# Swapping residues in a nanobody against a glyoxalase superfamily protein

The target was a glyoxalase/bleomycin resistance protein/dioxygenase superfamily protein from Bacteroidota.

Target sequence: MTFRYARHTTDLKRIEKFYTEIVGLQKLGSFEAHEEYDGIFLGIPGLDWHLEFTVSPEKPHSKFDEDDILVFYKDSPAELASMRSIIERHHIPFETPKNPYWSRYGLMISDPDGYKIMFALKHQS

Starting nanobody, numbered sequentially along the chain: QVQLQESGGGLVQAGGSLRLSCAASGTIVSTVNVGWYRQAPGKEREFVAAIASDGMPIYADSVKGRFTISRDNAKNTVYLQMNSLKPEDTAVYYCAVALDEAAIFHKPDYWGQGTQVTVSS

The two are predicted to dock like this:
Amino acid sequence: MTFRYARHTTDLKRIEKFYTEIVGLQKLGSFEAHEEYDGIFLGIPGLDWHLEFTVSPEKPHSKFDEDDILVFYKDSPAELASMRSIIERHHIPFETPKNPYWSRYGLMISDPDGYKIMFALKHQS
Amino acid sequence: QVQLQESGGGLVQAGGSLRLSCAASGTIVSTVNVGWYRQAPGKEREFVAAIASDGMPIYADSVKGRFTISRDNAKNTVYLQMNSLKPEDTAVYYCAVALDEAAIFHKPDYWGQGTQVTVSS
């Protein structure tokens, strides 16, 4: 099964910088002025998922809840520790999840649009 | 059965231009997503450009502004116009069909045999 997450935003460069420099994704490609949309694709080449962000003349009507979370699983405690170090070097504040399920072993931050991002271990209890 | 035939590769000096063609049979290029990928010696195959079924062109950053993908529906052919070529563009270029747009970056369904592009300094 392939998966795509598509989201409207106001600033593609700010989004790209966050997801490449903090989250560690690659810019897979982009398009410009397609039916008045510009867009970028972010992910890992060869994986069966990616993120898509678009900008249009109309601003996004953001409707999200503190429990709306994208979760990126890391394969080891060392990779999660590396993620923590990256977040700290960029002076991004860690946040406490509203749903206490997510407070066990993971790191929560907000992306540039205020959406919640979680980094967690793949095999934690 | 989908078959893809690339042509237009060759040797060119840095700063030069080439146009690659991908002639398709067994599918209609306006109903699928068609992409160009390249593989340099000792490197993994990488995405270059694609044209989605609705005509949306998509580019990798490394070629944006220099390469143009286009489609001729009457000839059932997709083109890659490559301008301002650099030695780093040296690779075997492959045409591929992705039945789903998401597969452009994951794993295209059908592949051509490739055409060599060599850019001399």
């Amino acid at each position: 099964m392939t998966f795509r997450y598509a989201r409207h935003t106001t600033d593609l460069k700010r989004i790209e910088k966050f997801y490449t420099e903090i989250v560690g994704l690659q810019k897979l490609g982009s398009f410009e002025a397609h039916e008045e949309y510009d867009g970028i694709f972010l992910g890992i080449p060869g994986l069966d998922w990616h993120l898509e962000f678009t900008v249009s003349p109309e601003k996004p009507h953001s409707k999200f809840d503190e429990d709306d979370i994208l979760v990126f699983y890391k394969d080891s405690p060392a990779e999660l520790a590396s993620m923590r170090s990256i977040i700290e070097r960029h002076h991004i504040p860690f946040e406490t999840p509203k749903n206490p399920y997510w407070s066990r072993y993971g790191l929560m931050i907000s992306d540039p649009d205020g959406y919640k991002i979680m980094f967690a271990l793949k095999h934690q209890s | 059965q989908v078959q893809l035939q690339e042509s237009g590769g060759g040797l060119v000096q840095a700063g030069g231009s080439l146009r690659l063609s991908c002639a398709a049979s067994g599918t209609i290029v306006s109903t699928v997503n068609v992409g160009w990928y390249r593989q340099a010696p000792g490197k993994e195959r990488e995405f270059v450009a694609a044209i989605a079924s609705d005509g949306m062109p998509i580019y990798a950053d490394s070629v944006k502004g220099r390469f143009t993908i286009s489609r001729d529906n009457a000839k059932n052919t997709v083109y890659l116009q490559m301008n301002s070529l650099k030695p780093e563009d040296t690779a075997v270029y492959y045409c591929a069909v992705a039945l789903d747009e998401a597969a452009i970056f994951h794993k295209p369904d059908y592949w051509g045999q490739g055409t060599q592009v060599t850019v001399s300094s």

All structures and changes in binding were computed, and none was measured.

## P57K + I104Y + P108L

For binding the target, P57K + I104Y + P108L was predicted to be beneficial. In the binder's CDR3, I104 had made no lasting contact, whereas Y104 rested against target F41, a plausible pairing of aromatic rings. Binder K57 in CDR2 only grazed target S30 and F31, as proline had, and position 108 remained unengaged.

Elsewhere, binder D100 and H106 gained hydrogen bonds to target T2 and D48, respectively. Binder E101 lost its salt bridge to target R4, and binder F105 its backbone hydrogen bond to target G46. No single swap could be credited, and all three were carried forward as the running best.

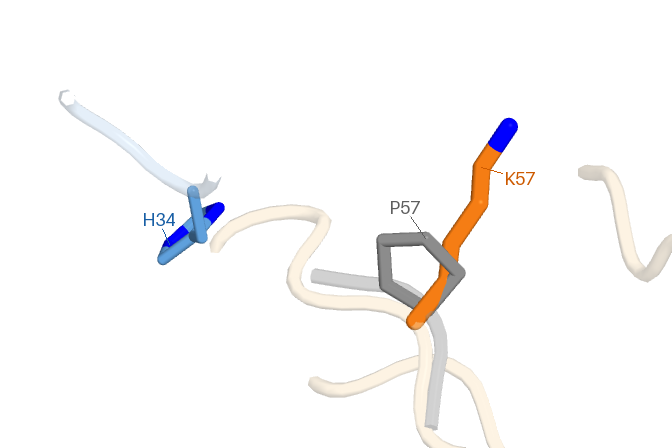
P57K is shown near target H34, with the old side chain gray, the new one orange and the target blue. The close-ups each come from a single predicted structure, whose polar contacts are dashed; the text follows the consensus of the predictions, so the two can differ.

## E101K + H106S

With E101K + H106S, the binder was expected to bind the target more readily. Binder E101 had made a backbone hydrogen bond to target R4, while K101 found no steady partner. The small S106 gave up histidine's packing against target L47 and D48, yet still hydrogen-bonded to both and touched target G46.

Binder A102 now made a backbone hydrogen bond to target R4, and binder F105 reached target H50, suggesting that CDR3 had settled more snugly. This mutant became the running best.

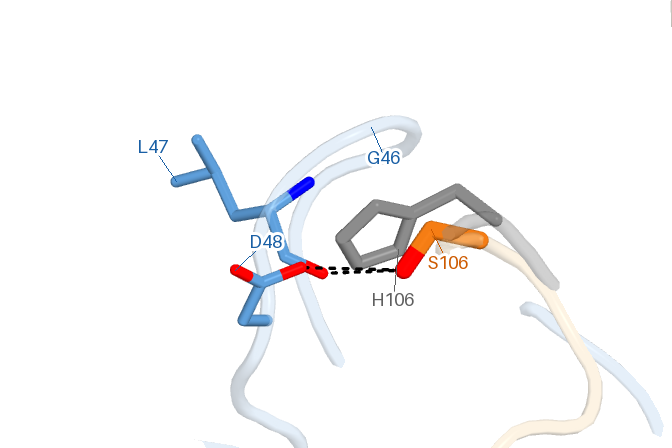
H106S is shown with target G46, L47 and D48.

## I58V + Y59R + S106E

I58V + Y59R + S106E gave a worse binder in the prediction. The binder's shorter V58 lost touch with target S30, although R59 kept the backbone bond to that residue and added a salt bridge to target E32. Binder E106 traded serine's hydrogen bonds for one to target H50 and lay against target T2 and D48, perhaps bringing two acids too close. Binder K64, Y104 and K107 also lost some packing. The running best was unchanged.

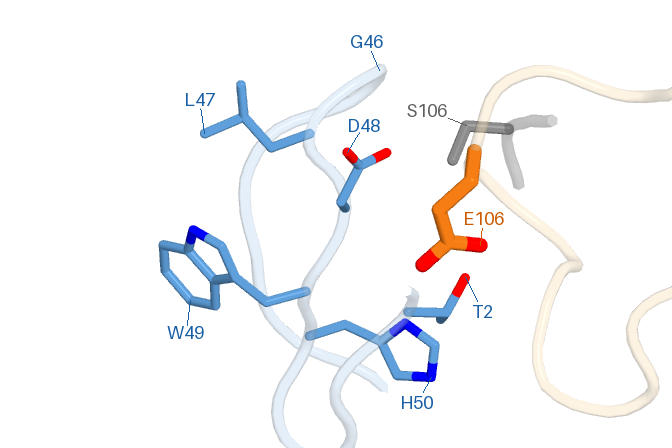
S106E is shown with target T2 and G46 through H50.

## D54R + Y104D

Modeling suggested that D54R + Y104D, versus the running best, greatly loosened binding. The mutant could not be placed reliably on the target, so only the old contacts offered clues. Binder D54 had hydrogen-bonded to target H34, and binder Y104 had lain against target R4 and F41. A short, charged aspartate was probably a poor substitute for that ring. Neither swap was kept.

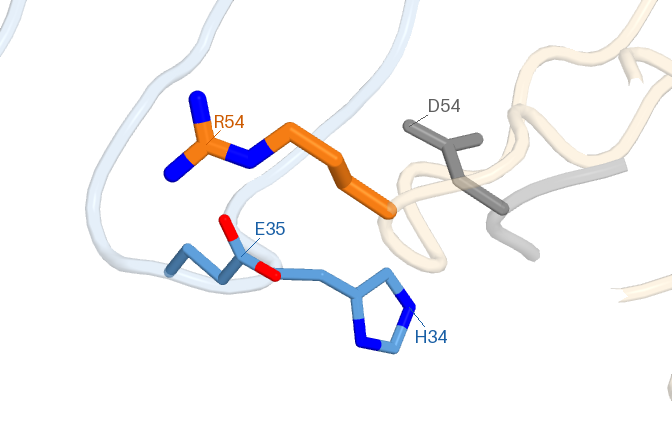
D54R is shown beside target H34 and E35.

## V34M + L99R

As far as predicted binding went, V34M + L99R was about neutral. Neither binder position, 34 in CDR1 or 99 in CDR3, had a steady target contact before or after, which fitted the outcome. The running best stood.

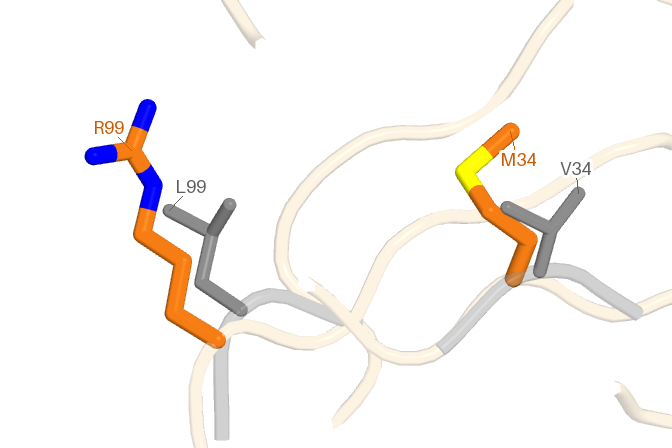
V34M + L99R is shown, with no target residue near enough to draw.

## G55D + I58L + Y59W

Carrying G55D + I58L + Y59W, the binder was predicted to bind far less readily. Binder I58 had touched target G29, S30 and F41, but leucine reached only F41. Binder position 55 still brushed target H34, and binder W59 retained the backbone bond to target S30. The clearest loss was thus at 58, where leucine's different branching may have spoiled the fit. The mutant was dropped.

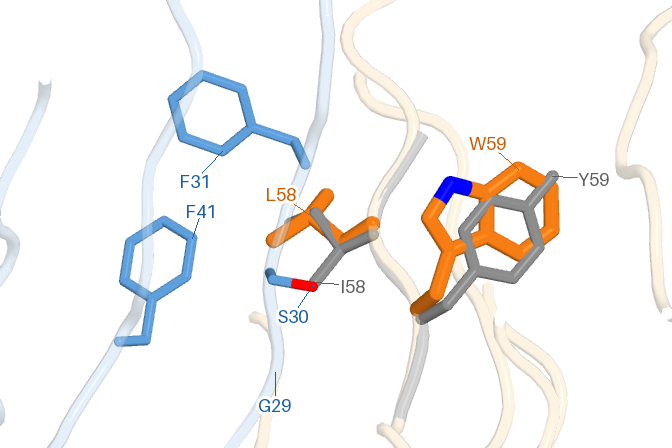
I58L + Y59W is shown with target G29, S30, F31 and F41.

## F105L + K107E

F105L + K107E made a much worse binder by computation. The ring of binder F105 had spanned target L28, G29, F41 and H50, whereas the smaller leucine covered only L28 and F41. Binder K107 had formed a salt bridge with target D48, and glutamate put a like charge there instead. Lost packing and repulsion could both have contributed, and neither swap was retained.

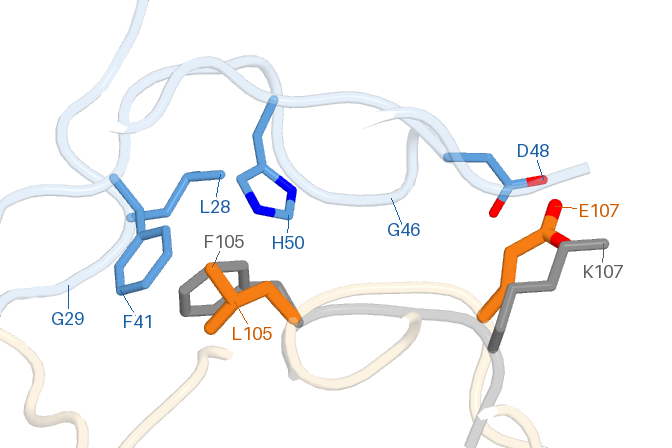
F105L + K107E is shown with target L28, G29, F41, D48 and H50.

## I58H + F105Q

Against the running best, I58H + F105Q sharply weakened modeled binding. No trustworthy arrangement of the complex emerged. Binder I58 and F105 had both pressed on target G29 and F41, so polar replacements probably suited this hydrophobic patch poorly: burying a polar group is costly unless it finds a hydrogen-bonding partner. The running best remained.

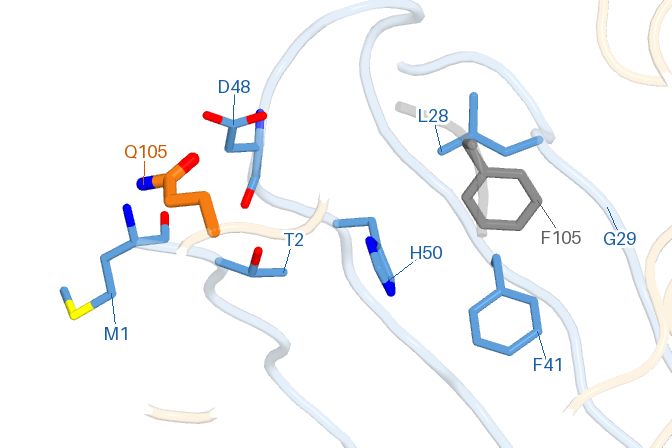
F105Q is laid onto the earlier design's pose, near target L28, G29, F41 and H50.

## A102V + Y104L

For target binding, A102V + Y104L was computed to be detrimental. Binder V102 kept alanine's packing against target T2 and its backbone bond to target R4. Binder L104 still met target F41 but no longer reached R4, and binder D100 lost its hydrogen bond to target T2. Tyrosine's long, flat side chain seemed better able to span two partners. Both swaps were discarded.

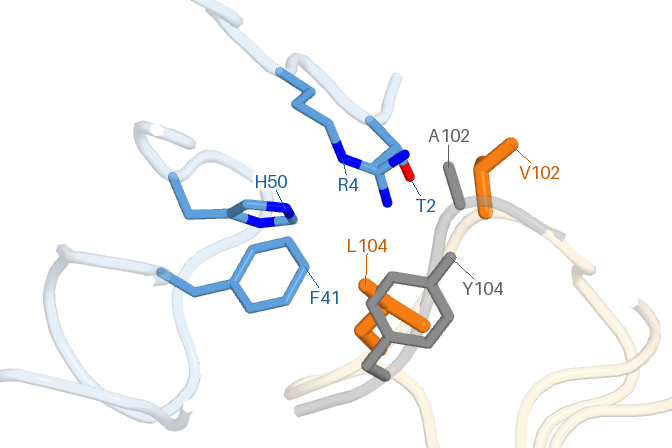
A102V + Y104L is shown with target T2, R4, F41 and H50.

## I58L + A102K + Y104S

After I58L + A102K + Y104S, the binder was expected to bind much less readily. Its position on the target was too uncertain to assign new contacts. Serine removed the ring that had met target R4 and F41, leucine reshaped another partner of F41, and lysine may have brought a positive charge near target R4. None was carried forward.

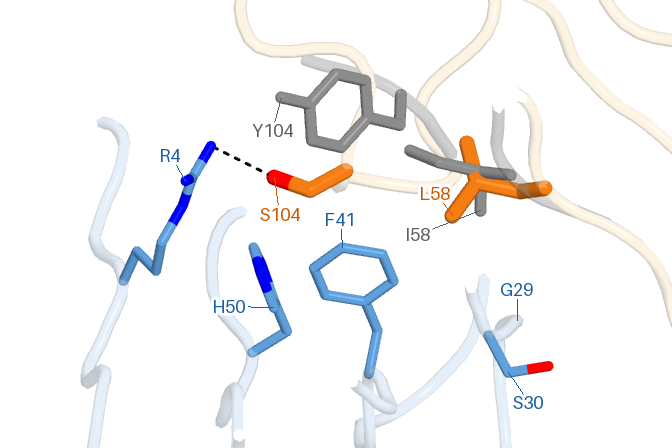
I58L + Y104S is shown with target R4, G29, S30, F41 and H50.

## Y104V + S106T

Y104V + S106T yielded a poorer predicted binder. Binder V104 lost target F41 and only skimmed target R4, again suggesting that reach mattered here. Binder T106 kept contact with target G46 and the hydrogen bond to D48, but lost the bond to the backbone of target L47, possibly because its extra methyl group turned the hydroxyl. The running best held.

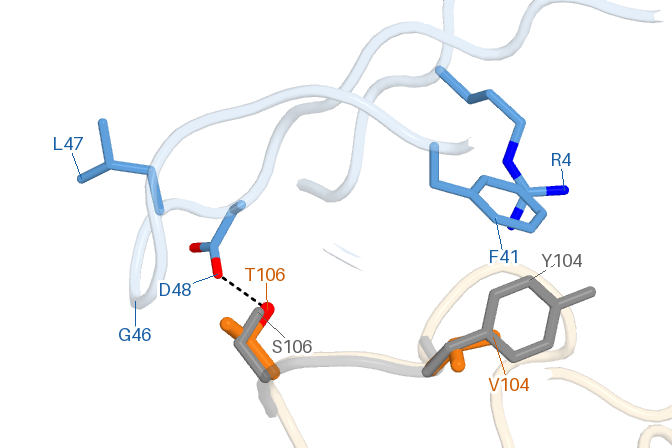
Y104V + S106T is shown with target R4, F41, G46, L47 and D48.

## I58L + S106T

The modeled complex suggested that I58L + S106T greatly loosened binding relative to the running best. Binder L58 kept target F41 but shifted from target G29 and S30 to F31. Binder T106 still touched target G46 but made neither of serine's hydrogen bonds. Both swaps were chemically conservative, so exact shape appeared to matter at one or both sites. Neither was adopted.

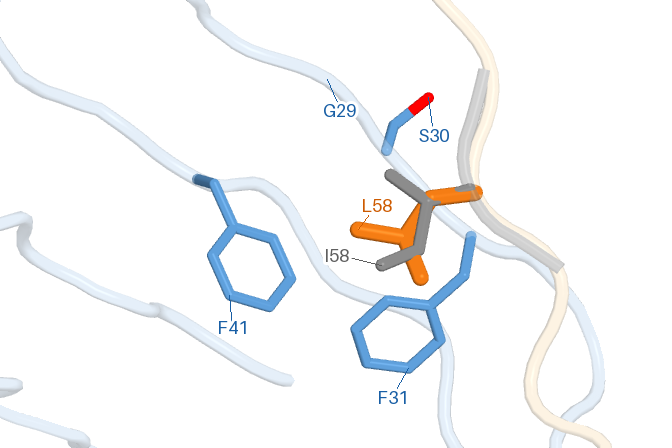
I58L is shown with target G29, S30, F31 and F41.

## Y59W + F105L

In terms of predicted binding, Y59W + F105L was highly detrimental. The complex could not be modeled with confidence. Binder Y59 had bonded to target S30 through its backbone, a link that tryptophan had preserved in an earlier mutant. Losing the broad packing of binder F105 was therefore a plausible cause, though the bulk of W59 could not be excluded. The mutant was set aside.

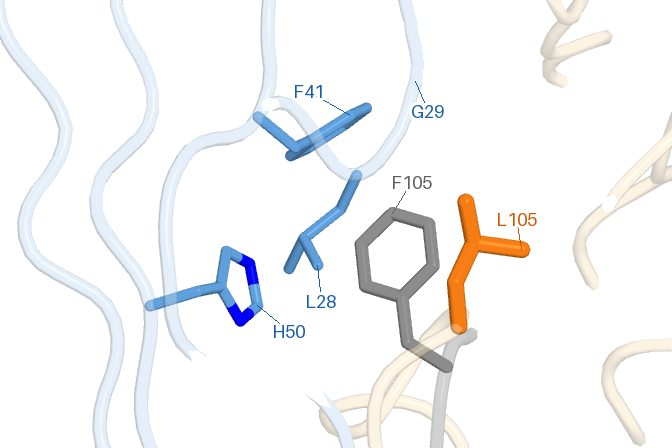
F105L is shown with target L28, G29, F41 and H50.

## D100Y + K107R

With D100Y + K107R in place, the binder bound less readily in the model. Binder Y100 leaned on target T2 where aspartate had hydrogen-bonded to it, and binder A102 lost its packing there. Since binder R107 preserved both the packing and the salt bridge with target D48, the disturbance around T2 seemed the likelier explanation. The running best stayed.

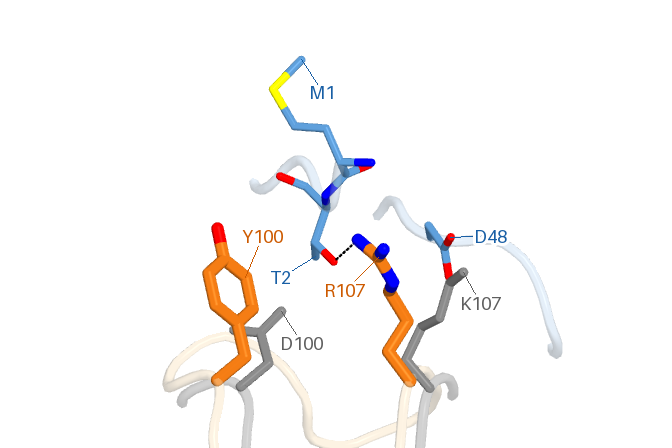
D100Y + K107R is shown with target M1, T2 and D48.

## F105L + S106E + K107R

For F105L + S106E + K107R, the prediction was a far worse binder. Of phenylalanine's partners, binder L105 retained only target F41. Binder E106 hydrogen-bonded to target H50 instead of L47 and D48, while lying against all three. Binder R107 maintained the salt bridge to target D48, apparently too little to compensate. None of the swaps was kept.

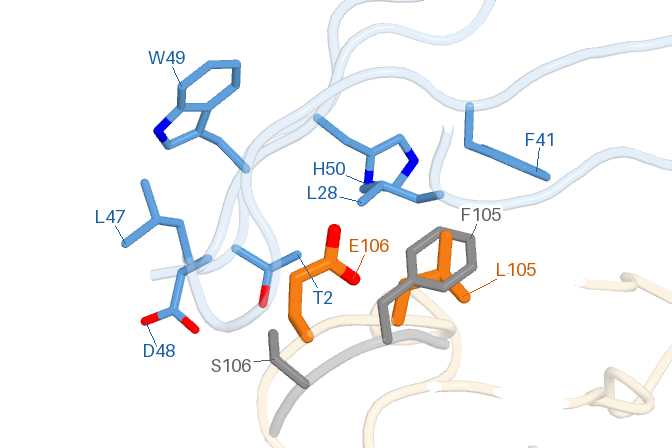
F105L + S106E is shown with target L28, F41, L47, D48 and H50.

## Y59S + F105L + K107V

Compared with the running best, Y59S + F105L + K107V was modeled as loosening binding severely. No dependable placement was found. The swaps removed the ring that had covered the patch around target F41 and the charge that had paired with target D48, either of which could have hurt. The fate of the backbone bond between binder position 59 and target S30 was unknown. This mutant went no further.

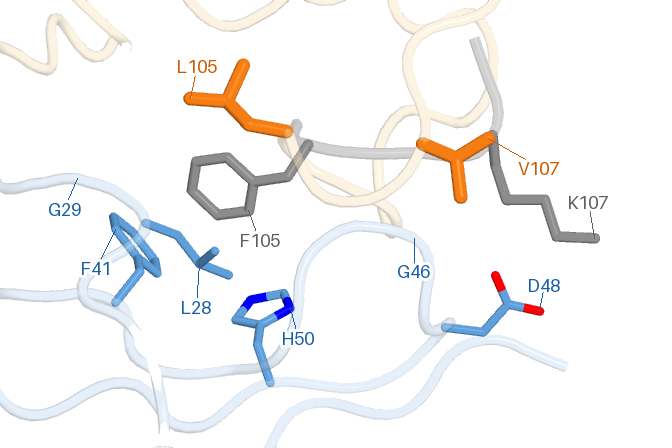
F105L + K107V is shown with target L28, G29, F41, D48 and H50.

## D54S + F105L

As for binding the target, D54S + F105L was predicted to be strongly detrimental. Binder S54 merely brushed target H34, losing aspartate's hydrogen bond, and binder L105 touched only target F41. Binder Y104 gained a hydrogen bond to target R4, but binder S106 and K107 lost their polar links to target D48, suggesting that the disturbance spread along CDR3. The running best was retained.

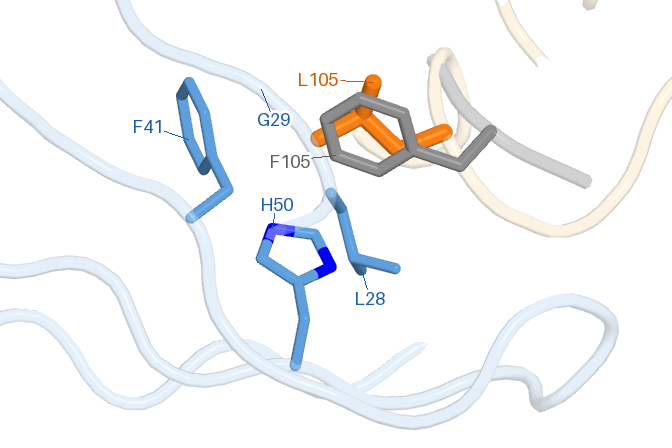
F105L is shown among target L28, G29, F41 and H50.

## K57Y + F105I

Given K57Y + F105I, the binder was computed to bind far less readily. The model offered no reliable view of the new contacts. Binder K57 had scarcely met the target, whereas F105 had packed broadly, so the inability of a branched isoleucine to mimic a flat ring seemed the more probable cause. Neither swap was carried forward.

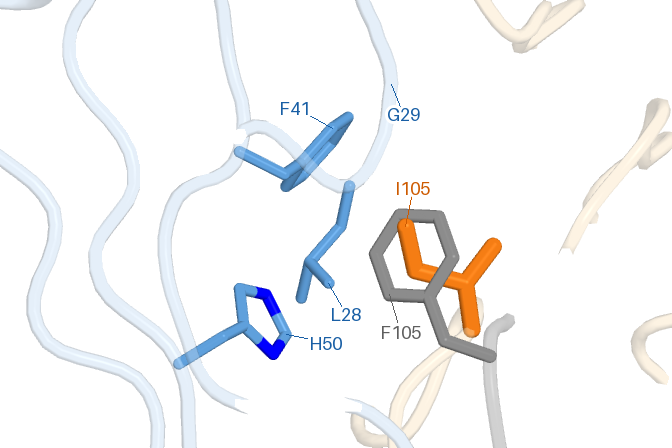
F105I is shown with target L28, G29, F41 and H50.

## The final design

The overall best was the second mutant, carrying P57K + E101K + I104Y + H106S + P108L relative to the start. It was predicted to bind better than the starting nanobody, and its interface was modeled with moderate confidence.

Final sequence: QVQLQESGGGLVQAGGSLRLSCAASGTIVSTVNVGWYRQAPGKEREFVAAIASDGMKIYADSVKGRFTISRDNAKNTVYLQMNSLKPEDTAVYYCAVALDKAAYFSKLDYWGQGTQVTVSS

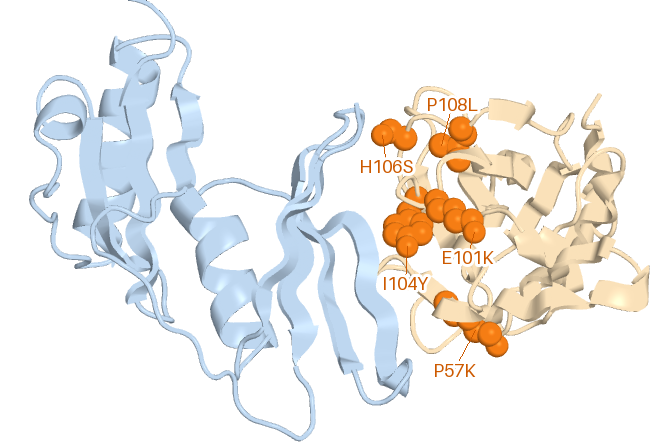
The whole final complex is shown with the target pale blue, the binder pale orange and the side chains that differ from the start as orange spheres.

## What the target wanted from a binder

Because swaps always came in groups, the preferences at individual positions remained inferences. The predictions chiefly favored a hydrophobic cluster around target F41, formed by binder I58, Y104 and F105. Isoleucine fitted against the target strand at G29 and S30, tyrosine extended to target R4, and phenylalanine also covered target L28, G29 and H50. Every mutant that replaced one of these three fared worse, and all that replaced F105 fared far worse.

Around this cluster, the predictions favored a small hydroxyl side chain at binder 106 and a positive charge at 107, both facing target D48, along with aspartates at binder 54 and 100 to hydrogen-bond to target H34 and T2. Binder Y59 paired its backbone with target S30. Binder M56 lay against target F31 and H34, and framework residues D61 and K64 formed salt bridges with target K27 and E32, though these three were never varied.

The predictions disfavored smaller or nonaromatic residues at binder 104 and 105, acids beside target D48, and even such close substitutes as leucine at binder 58 or threonine at 106.